One tyrosine, on a strand of a bacterial DUF4160 domain-containing protein, sits at the heart of today's site. That protein is our target, and our binder is an antibody Fv. Every structure and outcome you will meet is computed, so however believable an effect seems, it remains a prediction.

Here is the target: MPVLFYYLGLKFFFYSNDHLPIHVHVSSGEAEARFKVHPVIELIENHGLKPREIKYAEAAIEENREVIIERWNEFFPKQRVQ

And here is the starting Fv: VH: EVQLQQSGAELVKPGASVKLSCKASGYTFTKLFMYWVKQRPGQGPEWIGEIYAGNGATKFNEKFKSKATLTVDKSSSTAYIQLSSLTSEDSAVYYCSSKPMIAPDPLESIYWGQGTTLTVSS VL: DVVMTQTPKFLLVSAGDRVTITCKASQSIDKELAWYQQKPGQSPKLLIYYASKRRTGVPDRFTGSGYGTDFTFTISAVQAEDLAVYFCQQYFSSPWTFGGGTKLEIK

Binder residues carry HC or LC, for heavy or light chain, and are numbered sequentially along each chain. Residues without that label belong to the target.

Our tyrosine is Tyr7. It shares its strand with Phe5 and Tyr6, Leu8 and Gly9 follow in a loop, and a nearby helix presents Ala60, Glu63 and Asn64. At the outset, HC Phe33, HC Tyr52 and HC Met101 lie against Tyr7, while HC Lys31 pairs with Glu63 and LC Glu32 with Lys11. Each round makes swaps in the best design so far, which we call the parent.

## Round 1: HC 33, HC 52 and LC 32

Predicted affinity after HC p.Phe33Met + HC p.Tyr52Lys + LC p.Glu32Val is sharply reduced. In the parent, HC Phe33 packs against Tyr7 and Leu8, HC Tyr52 touches Tyr7 and hydrogen-bonds to Glu63, and LC Glu32 makes its salt bridge. The variant has no reliable pose, so we cannot apportion the blame. We keep the parent.

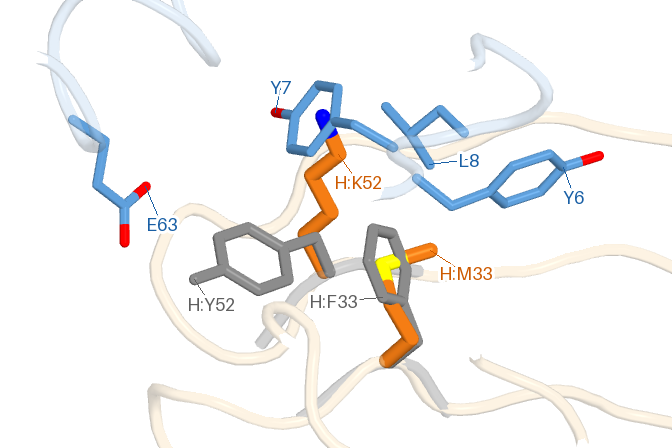
HC p.Tyr52Lys + HC p.Phe33Met, overlaid on the parent's pose, with old side chains gray, new ones orange, and target Tyr6, Tyr7, Leu8 and Glu63 blue. The close-ups each come from a single predicted structure, whose polar contacts are dashed; only those that persist from model to model count as bonds in the text.

## Round 2: HC 103

The predicted affinity of the HC p.Ala103His variant comes out behind the parent's. This CDR-H3 alanine has no stable contact with the target, yet with histidine the pose becomes uncertain. The contacts don't explain the loss, and alanine stays.

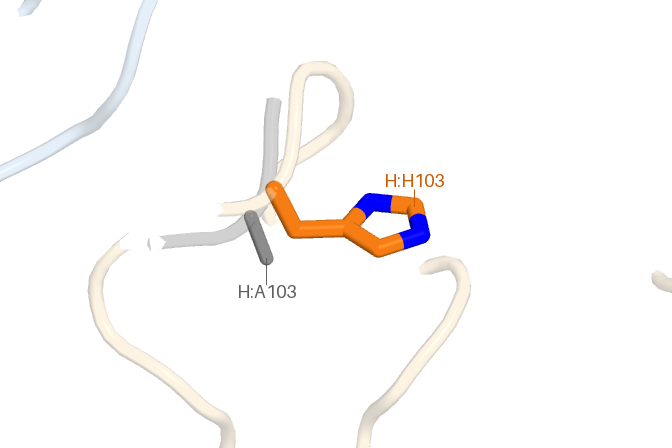
HC p.Ala103His, with no target residue near enough to draw.

## Round 3: HC 52 and HC 55

For HC p.Tyr52Trp + HC p.Asn55Arg, modelled affinity is badly compromised. These CDR-H2 positions normally hydrogen-bond to Glu63 and Tyr7, respectively, and now no dependable pose emerges. Both replacements are bulkier, so crowding is plausible, though either could be responsible. Neither is kept.

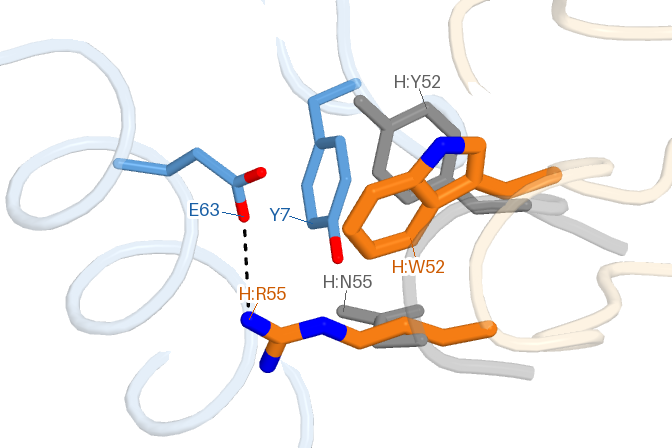
HC p.Tyr52Trp + HC p.Asn55Arg beside Tyr7 and Glu63.

## Round 4: HC 52

Computationally, the binder carrying HC p.Tyr52Ile binds far less favorably than the parent. Tyrosine offers a flat ring to pack against Tyr7 and Glu63, plus a hydroxyl for the carboxylate. Isoleucine offers neither, and the model cannot place the binder with confidence. This lone swap suggests that hydrophobicity is not enough here, so tyrosine remains.

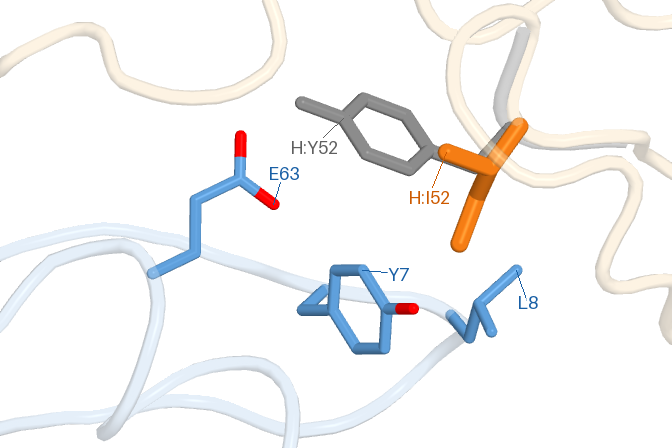
HC p.Tyr52Ile, overlaid on the parent's pose, with Tyr7, Leu8 and Glu63.

## Round 5: LC 91

With LC p.Tyr91Phe in place, the binder is predicted to outbind the parent. This CDR-L3 ring only grazes Tyr6, with or without its hydroxyl. Around it, however, HC Leu107 now packs against Tyr6, LC Tyr50 hydrogen-bonds to it, and LC Phe92 forms a backbone-to-backbone hydrogen bond with Gly29. Perhaps removing the hydroxyl lets the neighbors settle closer. This becomes our parent.

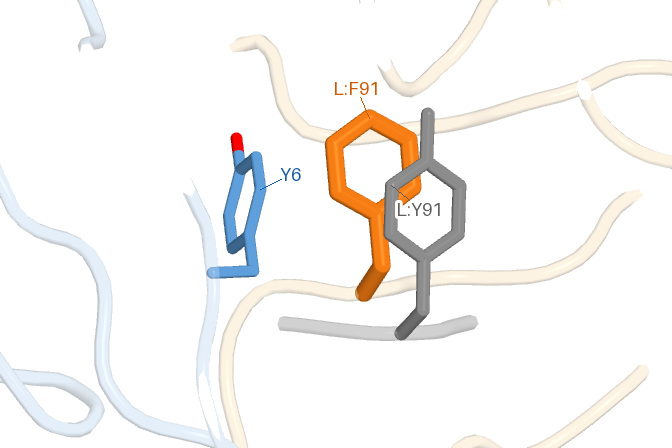
LC p.Tyr91Phe next to Tyr6.

## Round 6: HC 59 and HC 99

Predicted affinity after HC p.Lys59Arg + HC p.Lys99Thr is improved. In CDR-H2, the arginine keeps lysine's packing on Leu8, extends it to Gly9 and hydrogen-bonds to the Leu8 backbone. In CDR-H3, the threonine gives up a faint contact with Tyr6. Elsewhere, HC Ala57 meets Tyr56 and the HC Thr58 backbone bonds to Arg52, while LC Trp96 leaves Gly9. We cannot divide the credit, and both swaps go forward.

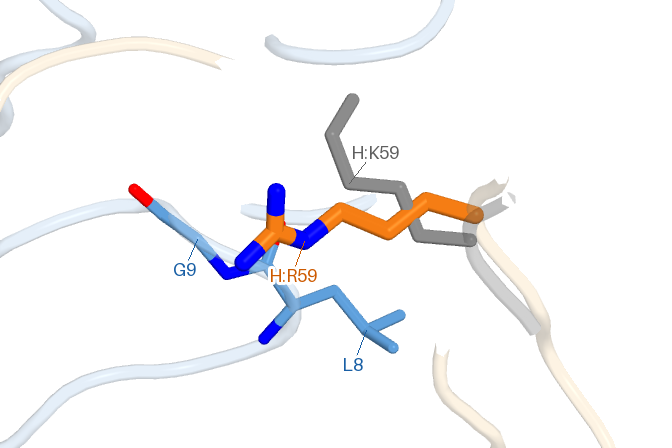
HC p.Lys59Arg with Leu8 and Gly9.

## Round 7: HC 52, HC 103 and LC 50

The HC p.Tyr52His + HC p.Ala103Asp + LC p.Tyr50Leu variant comes out behind the parent in predicted affinity. Histidine, a polar ring, still packs against Tyr7 and hydrogen-bonds to both Tyr7 and Glu63. The aspartate, like the alanine, only skims the target. LC Leu50 cannot make tyrosine's hydrogen bond to Tyr6, and the HC Lys31 salt bridge also disappears, along with some packing on Phe5 and Tyr6. Any of these losses might matter, and we drop all three swaps.

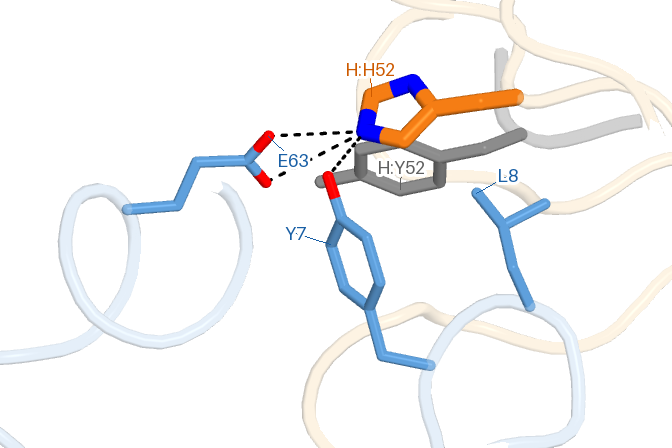
HC p.Tyr52His among Tyr7, Leu8 and Glu63.

## Round 8: HC 33

For HC p.Phe33Leu, modelled affinity is improved. In the parent, this CDR-H1 phenylalanine spans Tyr6, Tyr7 and Leu8, whereas leucine packs only against Tyr7. Meanwhile, HC Glu50 gains a hydrogen bond to the Leu8 backbone. A smaller hydrophobic side chain may leave room for that approach, so broader contact is not always better. Leucine joins the parent.

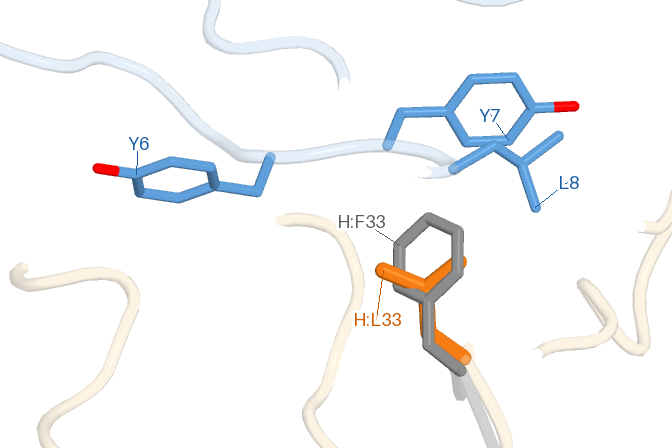
HC p.Phe33Leu facing Tyr6, Tyr7 and Leu8.

## Round 9: HC 33

Computationally, the binder carrying HC p.Leu33Met binds comparably to the parent. Methionine keeps Tyr7 and reaches Leu8 as well. HC Glu50 bonds to the Gly9 backbone and HC Arg59 trades Gly9 for a salt bridge with Glu53, but the contacts with Tyr56 and Arg52 go. Gains and losses seem to cancel, and we stay with leucine.

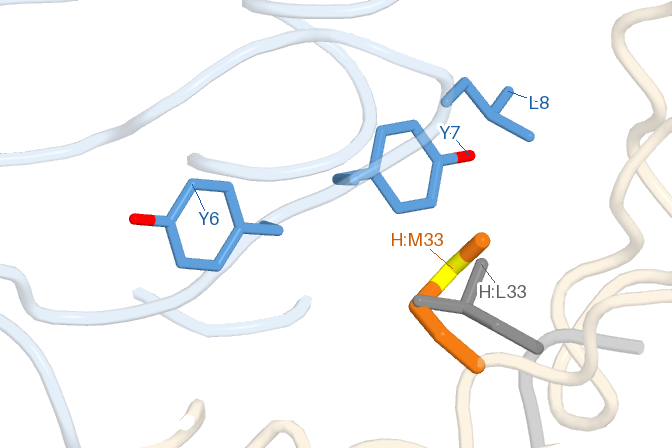
HC p.Leu33Met with Tyr6, Tyr7 and Leu8.

## Round 10: HC 59

With HC p.Arg59Lys in place, the binder is predicted to roughly match the parent. Lysine still packs against Leu8, but loses the backbone hydrogen bond and the Gly9 contact, while LC Phe92 loses its bond to Gly29 and its packing on Glu30. Arginine's extra contacts therefore look dispensable, which hints that HC p.Lys99Thr mattered more in round 6. The parent keeps its arginine.

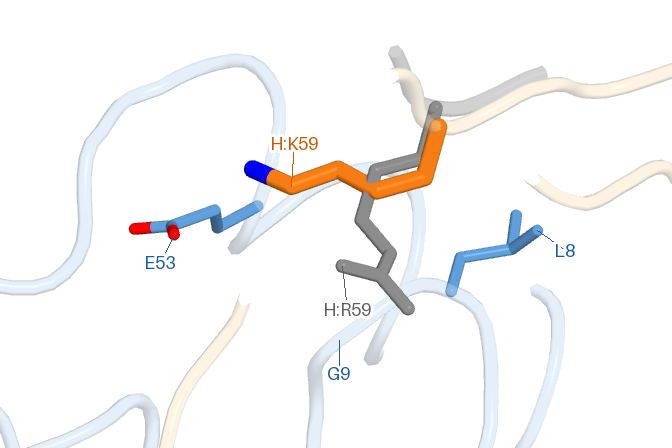
HC p.Arg59Lys near Leu8, Gly9 and Glu53.

## Round 11: LC 92

Predicted affinity after LC p.Phe92Leu is reduced. The CDR-L3 phenylalanine lies against Gly29 and Glu30, with a backbone hydrogen bond to the glycine. Leucine merely brushes Gly29, and HC Pro106 loses Phe5. Glycine leaves its backbone exposed, and a flat ring probably covers that surface better than a branched chain does. Phenylalanine stays.

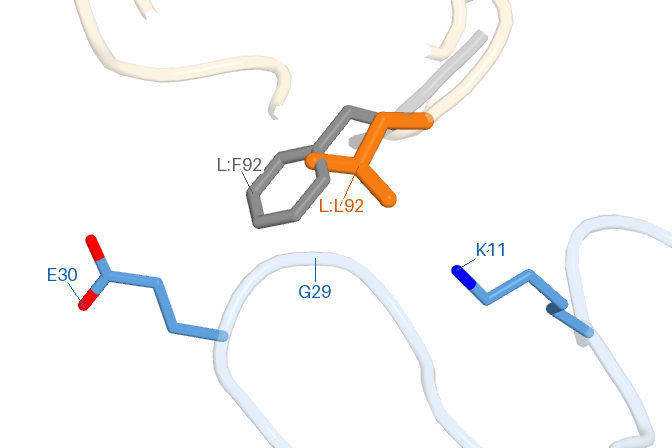
LC p.Phe92Leu with Lys11, Gly29 and Glu30.

## Round 12: HC 59, HC 106 and LC 93

The predicted affinity of the HC p.Arg59Lys + HC p.Pro106Tyr + LC p.Ser93Asn variant comes out ahead of the parent's. HC Lys59 again keeps just its Leu8 packing. In CDR-H3, proline touched Phe5 and Tyr6, while tyrosine concentrates on Tyr6. LC Asn93, like the serine, hardly reaches Gly29. LC Glu32 gains packing on Tyr6, though HC Met101 leaves Phe5 and LC Phe92 leaves Gly29.

Since the lysine swap was neutral alone, the gain probably involves the other two. Aromatic packing on Tyr6 is an attractive explanation, but nothing isolates it. All three swaps go forward.

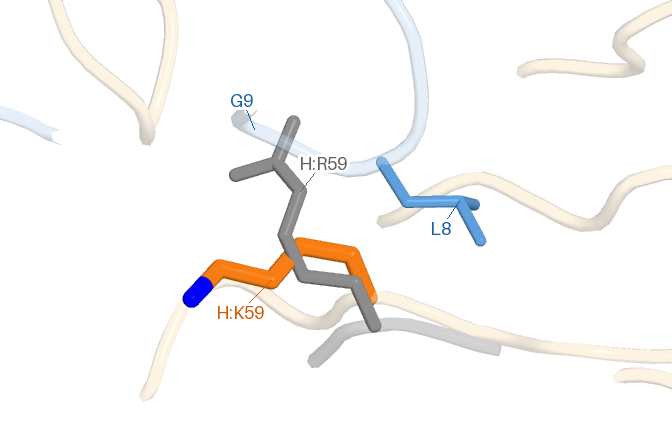
HC p.Arg59Lys beside Leu8 and Gly9.

## Round 13: LC 91 and LC 92

For LC p.Phe91Met + LC p.Phe92Ile, modelled affinity is severely compromised. LC Phe91 by now packs against Tyr6, which methionine scarcely reaches, and LC 92 only grazes Lys11 in either form. LC Glu32 also loses its packing on Tyr6, and LC Tyr50 its hydrogen bond. These two rings may help organize the light chain around that tyrosine, and we retain both.

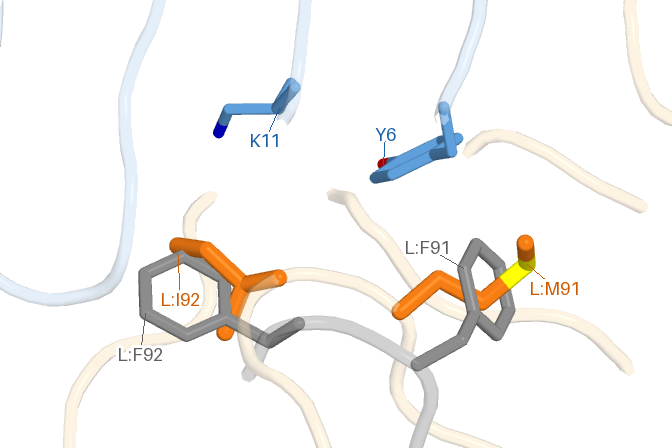
LC p.Phe91Met + LC p.Phe92Ile with Tyr6 and Lys11.

## Round 14: HC 31 and HC 102

Computationally, the binder carrying HC p.Lys31Leu + HC p.Ile102Pro binds much less favorably than the parent. Uncharged leucine cannot replace the CDR-H1 salt bridge to Glu63. Proline, compact and restrictive to the CDR-H3 backbone, only brushes Phe5 and Asn64, where isoleucine packed. LC Glu32 loses its packing on Tyr6 too. Either swap could be costly, and the parent stands.

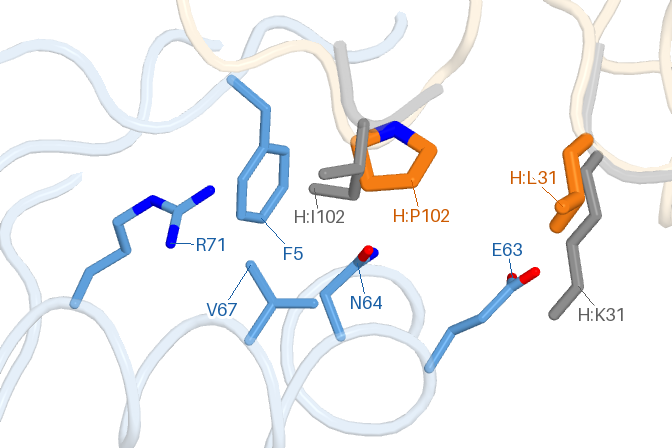
HC p.Ile102Pro + HC p.Lys31Leu with Phe5, Glu63, Asn64, Val67 and Arg71.

## Round 15: HC 52

With HC p.Tyr52Leu in place, the binder is predicted to underperform the parent by a wide margin. As with isoleucine, there is no ring for Tyr7, no hydrogen-bond donor for Glu63 and no trustworthy pose. Moving the branch point apparently solves nothing, so we keep tyrosine.

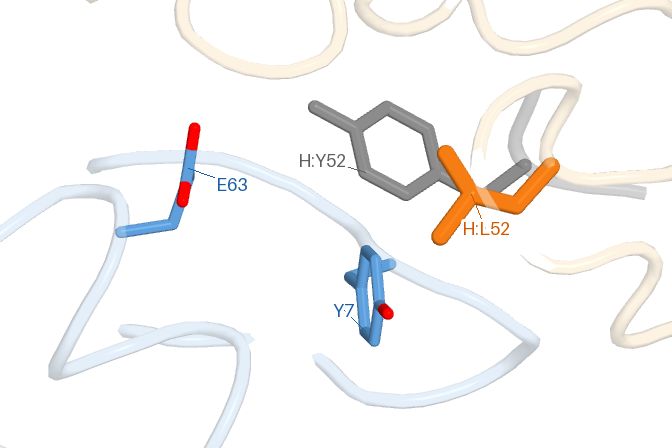
HC p.Tyr52Leu near Tyr7 and Glu63.

## Round 16: HC 31, HC 106 and LC 91

Predicted affinity after HC p.Lys31Asp + HC p.Tyr106Pro + LC p.Phe91Tyr is greatly reduced. Aspartate puts a negative charge where lysine paired with Glu63, and makes no lasting contact. Proline still packs against Tyr6, but LC Tyr91 exchanges that packing for a backbone hydrogen bond with Lys11. HC Met101 shifts from Ala60 toward Phe5 and Tyr6, packing on Glu63 and Tyr56 is lost, and HC Lys65 approaches the like-charged Arg52.

Charge repulsion may be loosening the helical side of the site, but two earlier swaps are also undone here. The parent is unchanged.

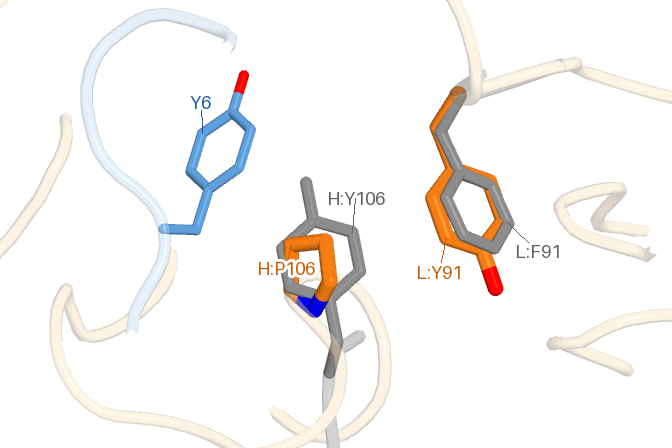
HC p.Tyr106Pro + LC p.Phe91Tyr around Tyr6, with the parent overlaid on the new pose.

## Round 17: HC 52

The HC p.Tyr52Gly variant comes out far behind the parent in predicted affinity. Without a side chain, the position loses both Tyr7 and Glu63, leaving only a glancing contact with Leu8. So bulk alone is unlikely to explain the other losses here; tyrosine itself seems to contribute. We do not take this swap.

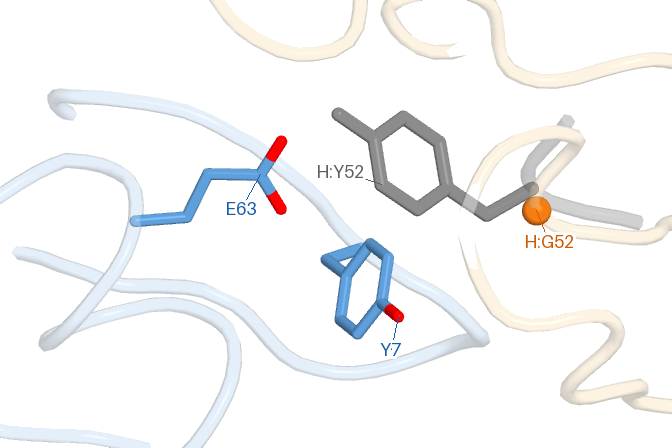
HC p.Tyr52Gly with Tyr7 and Glu63.

## What this target wants

Our best design is the round 12 variant: VH: EVQLQQSGAELVKPGASVKLSCKASGYTFTKLLMYWVKQRPGQGPEWIGEIYAGNGATKFNEKFKSKATLTVDKSSSTAYIQLSSLTSEDSAVYYCSSTPMIAPDYLESIYWGQGTTLTVSS VL: DVVMTQTPKFLLVSAGDRVTITCKASQSIDKELAWYQQKPGQSPKLLIYYASKRRTGVPDRFTGSGYGTDFTFTISAVQAEDLAVYFCQQFFNSPWTFGGGTKLEIK

It differs from the start by HC p.Phe33Leu + HC p.Lys99Thr + HC p.Pro106Tyr + LC p.Tyr91Phe + LC p.Ser93Asn. It is predicted to bind far better, and its interface is modelled with confidence.

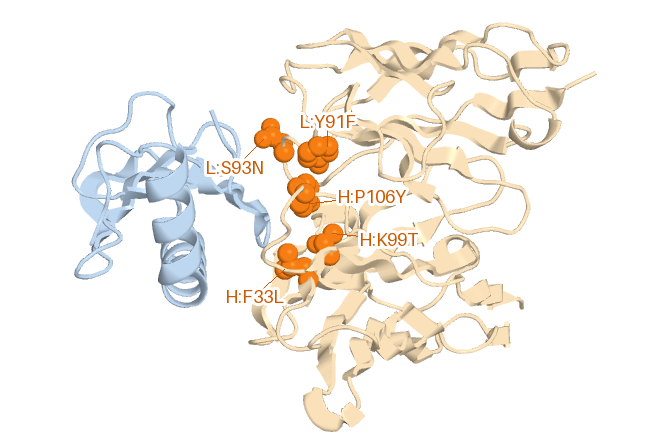
The whole final complex, with the target pale blue, the binder pale orange and side chains that differ from the start as orange spheres.

Above all, the predictions favor tyrosine at HC 52, packing against Tyr7 and hydrogen-bonding to Glu63. Every variant that replaces it does worse. Beside it, they favor leucine or methionine at HC 33, and either lysine or arginine at HC 59 against Leu8. The best design also keeps hydrogen bonds from HC Asn55 to Tyr7 and from HC Glu50 to the Leu8 backbone, with hydrophobic HC Met101 and HC Ile102 linking strand and helix.

Around Tyr6, the predictions favor phenylalanine at LC 91, with phenylalanine next door at LC 92. Tyrosines at HC 106 and LC 50 fit as well, as do the complementary charges of HC Lys31 for Glu63 and LC Glu32 for Lys11, although none of these is tested alone.

They argue against aliphatic residues or glycine at HC 52, histidine at HC 103 and stripping the rings from LC 91 and LC 92. On evidence from combined swaps only, they also caution against proline at HC 102 and against removing or reversing the charge that faces Glu63.